# A helical minibinder against a ribosome-associated protein from Ichthyocystis

The target is a putative sigma 54 modulation protein / S30EA ribosomal protein from Ichthyocystis, possibly a single domain of it.

Target sequence: MEVIVFGKNIRTSRALKEFTEDRIIRAFKSIRHTVERVKVTLSKERDSRIAKIHCNIGGRGLAMQGEDDNIYGAVSVVASQLNKKIARETKKKRTEPRRASVRSSNSSTA

Starting binder, 80 residues: GEEEEEEEDEEIEELAREIMRIIREITRIIRYYNRPSRNRDTVRFFYRKLFNPESEEELEDLREDLREILRVLEREERNR

The site lies mainly on two helical stretches of the target. One carries R14, A15, L16, E18, F19, R23 and R26, and the other carries Y72, G73, S76, V77 and S80. Around them sit R11, S13, D69 and N70 in loops, and R49 and D68 in strands. The binder faces this surface with its second and third helices.

All structures and binding outcomes here are computed predictions, with no measurement behind them. Each variant is made from the current lead, the best design so far, and compared with it. At first, that is the starting binder.

## Along helix 3

In this binder, E77->V is not predicted to alter binding. Position 77, near the end of the binder's helix 3, has no lasting contact with the target as either glutamate or valine. Other contacts rearrange: binder D41 loses its salt bridges to target R23 and R26, and T42 leaves F19. Meanwhile, binder R38 reaches target D68 and G73, and binder D61 pairs with R11. These gains and losses may offset one another. The edit is not kept.

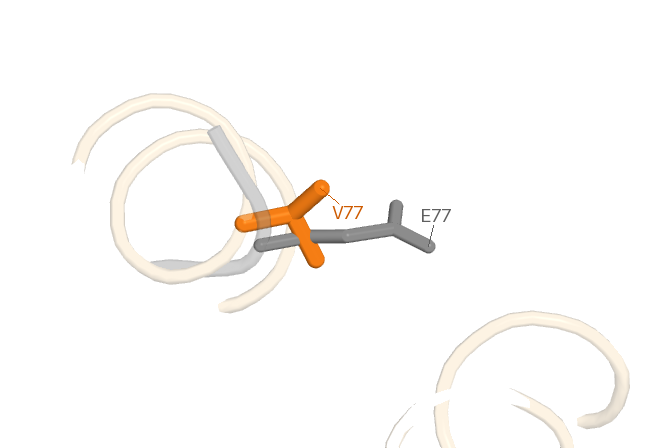
E77->V in close-up, with the old side chain gray and the new one orange; target residues, otherwise blue, are too distant to be drawn. Here and below, any dashes link polar atoms that lie close in one sampled model; a bond that most other predictions lack is treated as absent in the text.

D65->G is predicted to bind far more weakly than the current lead. Binder D65, in the middle of helix 3, forms a salt bridge with target R11, hydrogen-bonds to S13 and Y72, and rests against the Y72 ring. With glycine there, no reliable binding mode emerges. Losing the side chain probably dismantles this polar network, and glycine's flexibility may also loosen the helix.

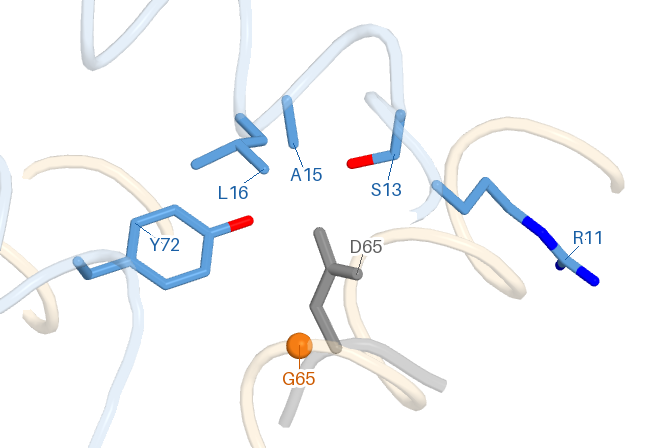
D65->G beside target R11, S13, A15, L16 and Y72.

With E58->D/D65->N, the binder is expected to bind much less tightly, and the model cannot place it with confidence. Binder E58, earlier in helix 3, pairs with target R14 in the lead, and aspartate shortens its reach. Asparagine at 65 keeps roughly the shape of aspartate but removes the charge and replaces an accepting oxygen with a hydrogen-bond donor. This variant alone cannot separate the two effects.

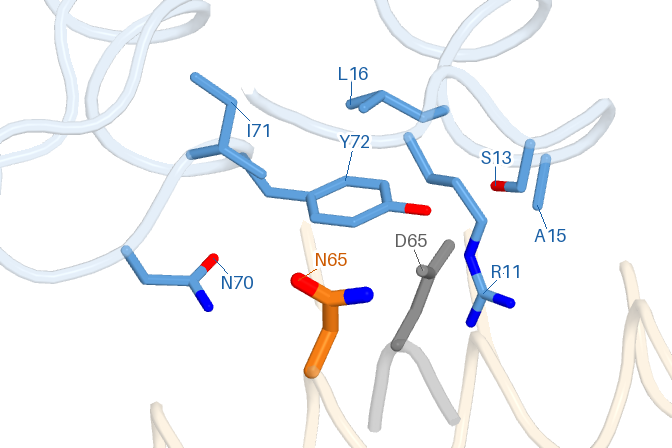
D65->N, from the paired edit, with target residues including R11, S13, N70 and Y72.

In this binder, D65->I sharply reduces predicted binding, again leaving the complex poorly defined. Isoleucine could in principle lie against target Y72, but it cannot hydrogen-bond to that residue or to S13, nor pair with R11. Glycine, asparagine and isoleucine all lack a carboxylate, which suggests that this spot needs that group more than it needs bulk.

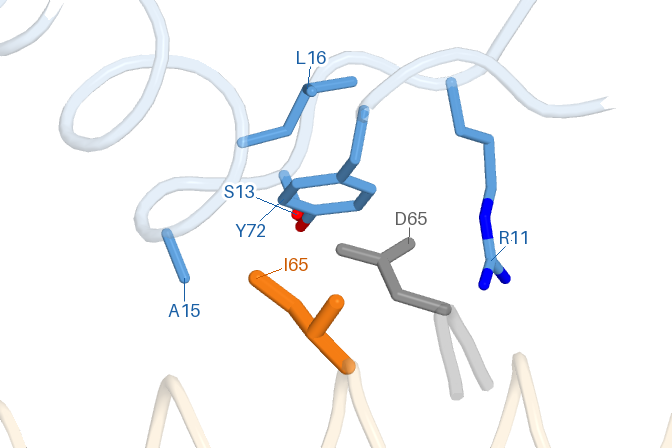
D65->I among target R11, S13, A15, L16 and Y72.

E68->A comes out far weaker than the current lead in the prediction. Binder E68, about a turn beyond D65, reaches a target strand to form a salt bridge with R49. Alanine cannot make that contact, and no dependable arrangement of the two proteins is found. Since alanine suits helices well, the lost charge pair is the likelier explanation. The starting binder remains the lead.

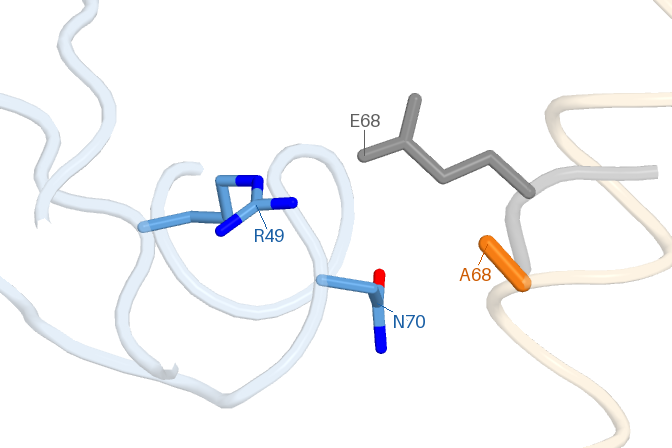
E68->A near target R49 and N70.

## Facing the target helix from R14 to R26

With D41->H/F45->V, the binder is expected to bind less tightly. Both positions lie in the binder's helix 2. D41 forms salt bridges with target R23 and R26, while F45 spreads across A15, E18, F19 and Y72. In the variant, the binder docks differently, and H41 and V45 only graze target E18. A negative charge and a broad aromatic surface disappear together, so either or both could account for the loss.

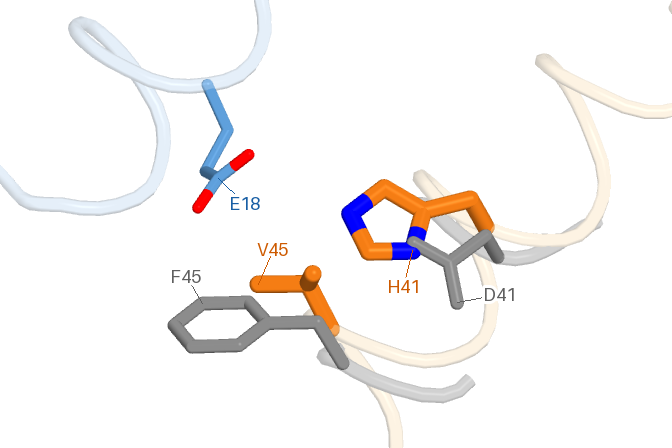
F45->V and D41->H near target E18, with the old binder laid onto the new pose.

In this binder, E58->D boosts predicted binding. The original glutamate pairs with target R14 but also lies close to the negative charge of target E18. The shorter aspartate keeps the salt bridge, nestles against R14 and no longer sits near E18. Binder K49 also gains contact with target A15. Keeping the attraction while easing a repulsion is a plausible reason for the gain.

This variant becomes the current lead. It also points to D65->N as the probable source of the loss when the two edits came together.

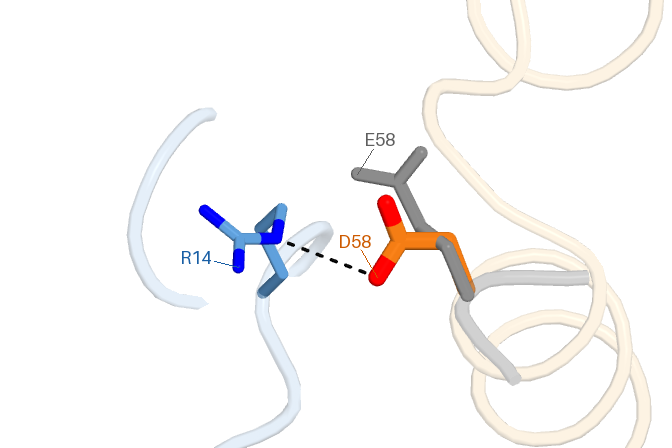
E58->D next to target R14.

F45->N/E54->D is predicted to be weaker than the current lead. Binder F45 covers target A15, E18 and F19, whereas asparagine offers only a hydrogen bond to E18. Binder E54, in the loop before helix 3, pairs with target R14 while lying near E18, and aspartate there holds no consistent contact. The binder also adopts a different pose. The edits cannot be judged separately, but the contacts show that shortening an acid can break a salt bridge here even though it preserves one at position 58.

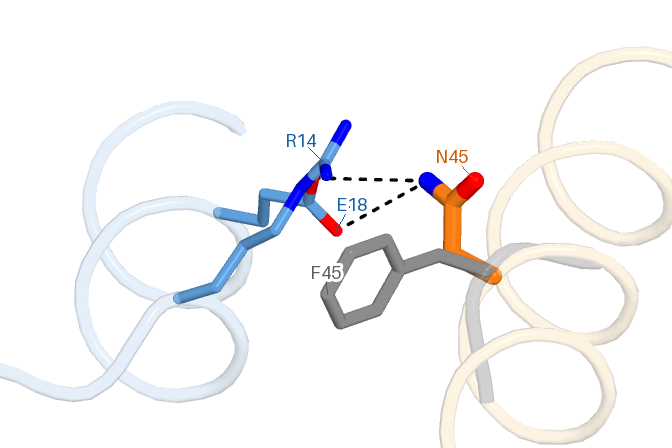
F45->N near target R14 and E18, with the old binder superimposed on the new pose.

With I23->L/K49->M, the binder is expected to bind more tightly. Binder position 23, in helix 1, stays out of steady contact with the target before and after. In helix 2, binder K49 touches target A15 and forms a salt bridge with E18. Methionine gives up that charge pair and lies against both residues. New hydrogen bonds also appear, from binder T42 to target R23 and from the backbone of binder N52 to R14.

A flexible nonpolar chain may suit A15 and the carbon stem of E18 better than lysine does, although an indirect contribution from L23 cannot be excluded. Both edits join D58 in the current lead.

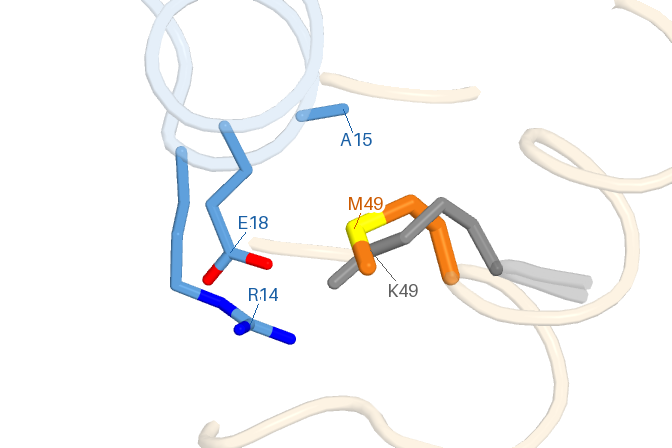
K49->M beside target R14, A15 and E18.

## Across helices 2 and 3

In this binder, D41->H/E68->Q reduces predicted binding. Binder D41 loses its salt bridges to target R23 and R26, with histidine merely brushing R26. Glutamine at 68 is about as long as glutamate, yet it does not hold on to target R49. The binder shifts, bringing M49 against target R14 and drawing I69 away from target N70. Neutral polar groups seem to be poor substitutes for acids facing these arginines, though the share due to each edit is unknown.

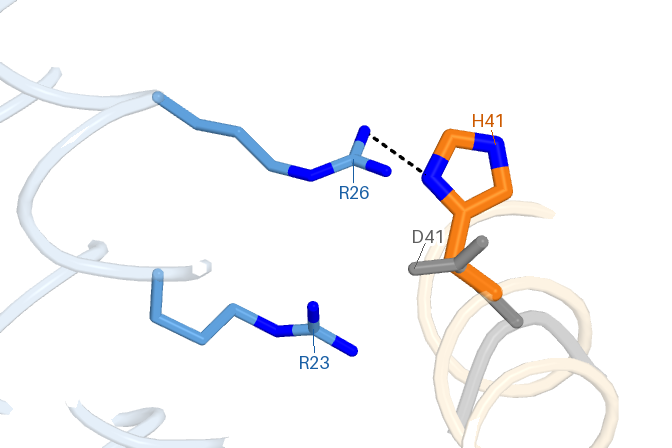
D41->H, from the paired edit, opposite target R23 and R26.

T42->L/I69->M is predicted to be about equivalent to the current lead. Binder T42 rests on target F19 and hydrogen-bonds to R23, and leucine keeps only the F19 contact. In helix 3, methionine meets target N70 and Y72 just as isoleucine does. Both positions appear to accept another nonpolar side chain, unless opposing effects cancel. Neither edit is carried forward.

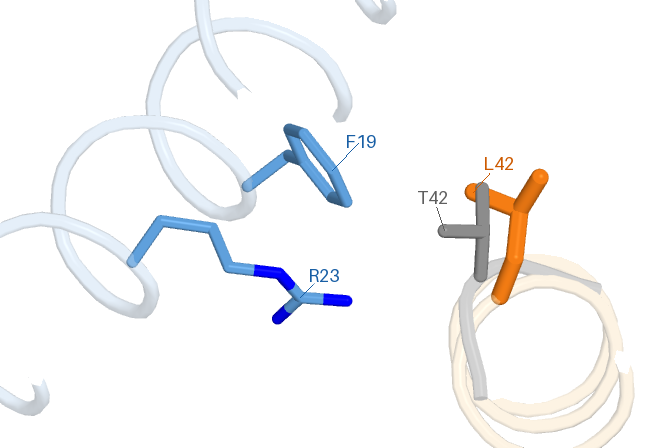
T42->L alongside target F19 and R23.

With L62->F/I69->T, the binder is expected to bind far less tightly, and its placement becomes uncertain. Binder L62, in helix 3, only just reaches target A15, while I69 sits against N70 and Y72. The larger phenylalanine may crowd the interface or the binder's own core. The smaller, more polar threonine may cover its patch poorly. Without a trustworthy structure or either edit alone, both remain possibilities.

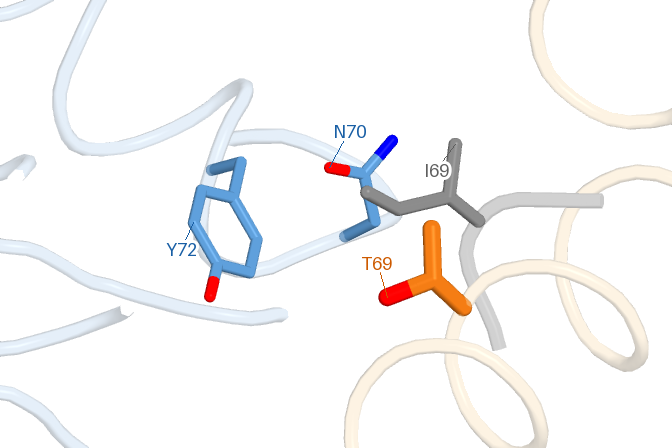
I69->T, from the paired edit, near target N70 and Y72.

In this binder, P36->K/D41->H lowers predicted binding. Binder P36, in the loop before helix 2, sits against target S76, a contact that lysine does not maintain. H41 makes only glancing contact with target R23 and R26 in place of the salt bridges. Binder M49 gains contact with R14, evidently without making up the difference. Every variant containing H41 fares worse, which suggests that the acid matters, but each also carries a second edit that removes a contact.

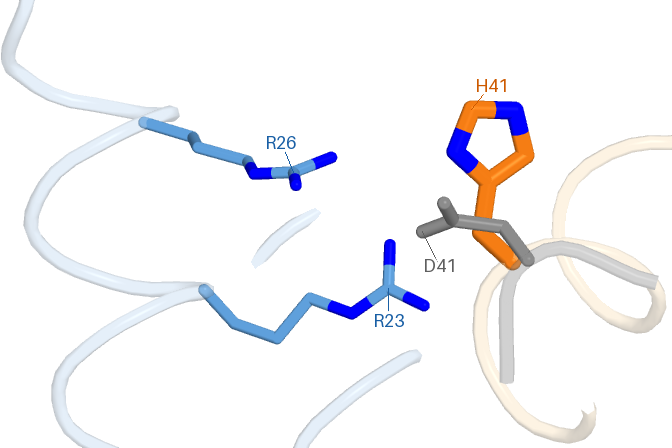
D41->H, here paired with P36->K, by target R23 and R26.

I69->L is predicted to be stronger than the current lead. Binder I69 contacts target N70 and Y72, whereas leucine retains only N70, so the contacts do not explain the gain. Leucine branches farther from the backbone and generally favors helices more than isoleucine does. That may contribute, although methionine also favors helices and brings no clear gain alongside T42->L. L69 is added to the current lead.

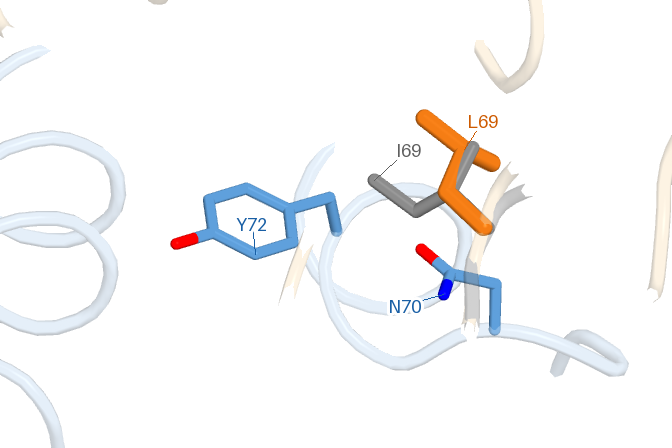
I69->L beside target N70 and Y72.

## The phenylalanines of helix 2

With F46->L, the binder is expected to bind much less tightly. Binder F46 lies against target Y72, and leucine still touches it, but the surrounding contacts change. Binder F45 leaves target A15 and reaches D22, D41 loses R26, and P36 loses S80. New contacts form between binder T42 and target Y72, and between binder R38 and S76. The flat aromatic ring may set how helix 2 sits on the target in a way that leucine cannot reproduce. The edit is dropped.

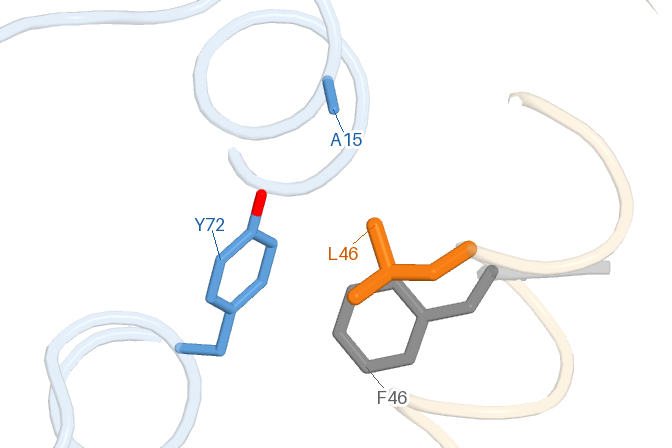
F46->L with target A15 and Y72.

In this binder, F45->I reduces predicted binding. Binder F45 spans target A15, E18 and F19, while isoleucine contacts F19 and D22. Binder D41 also loses target R23, M49 loses E18, and P36 loses S80. This single edit isolates position 45 and agrees with the paired variants containing valine or asparagine. The patch appears to need the breadth of the ring, since a smaller hydrophobic group does not suffice. The lead keeps F45.

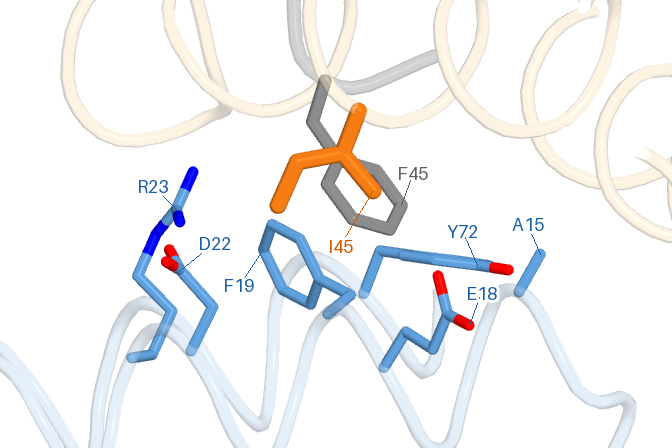
F45->I among target A15, E18, F19, D22, R23 and Y72.

## The interface as a whole

The best design carries I23->L/K49->M/E58->D/I69->L. It is predicted to bind far more strongly than the starting binder, and its interface is modelled with confidence.

Final sequence: GEEEEEEEDEEIEELAREIMRILREITRIIRYYNRPSRNRDTVRFFYRMLFNPESEEDLEDLREDLRELLRVLEREERNR

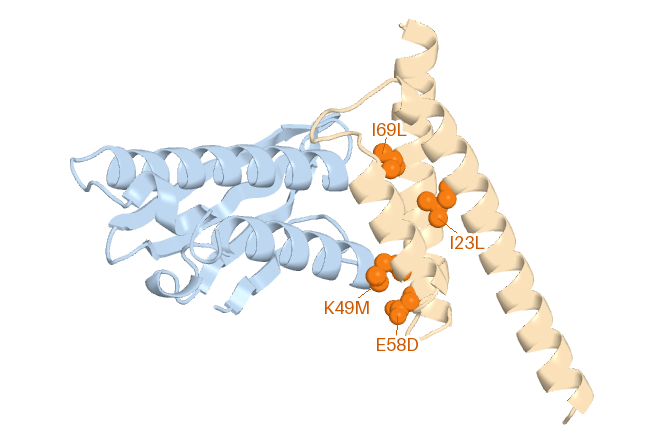
The final complex, with the target pale blue, the binder pale orange and the side chains that differ from the start shown as orange spheres.

The predictions favor a nonpolar center on the binder, with aromatic F45 over target A15, E18 and F19, and aromatic F46 against Y72. Beside them, methionine at 49, introduced together with L23, covers target A15 and E18. Leucine is preferred at binder position 69, against N70. Position 42 appears to accept threonine or leucine against F19, and P36 meets target S76 and S80 at the edge.

Around that center, the predictions favor acids facing the target's arginines: binder D41 for R23 and R26, E54 and the short D58 for R14, D61 for R11, and E68 for R49. Binder D65 supplies a carboxylate that hydrogen-bonds to target S13 and Y72. Among these acids, single edits give the most direct support for D58, D65 and E68.

The modelled results argue against removing the charge at 65 or 68, replacing either phenylalanine with a smaller side chain and, less conclusively, putting histidine at 41. They also suggest choosing each acid's length so that it reaches its arginine while staying clear of target carboxylates such as E18.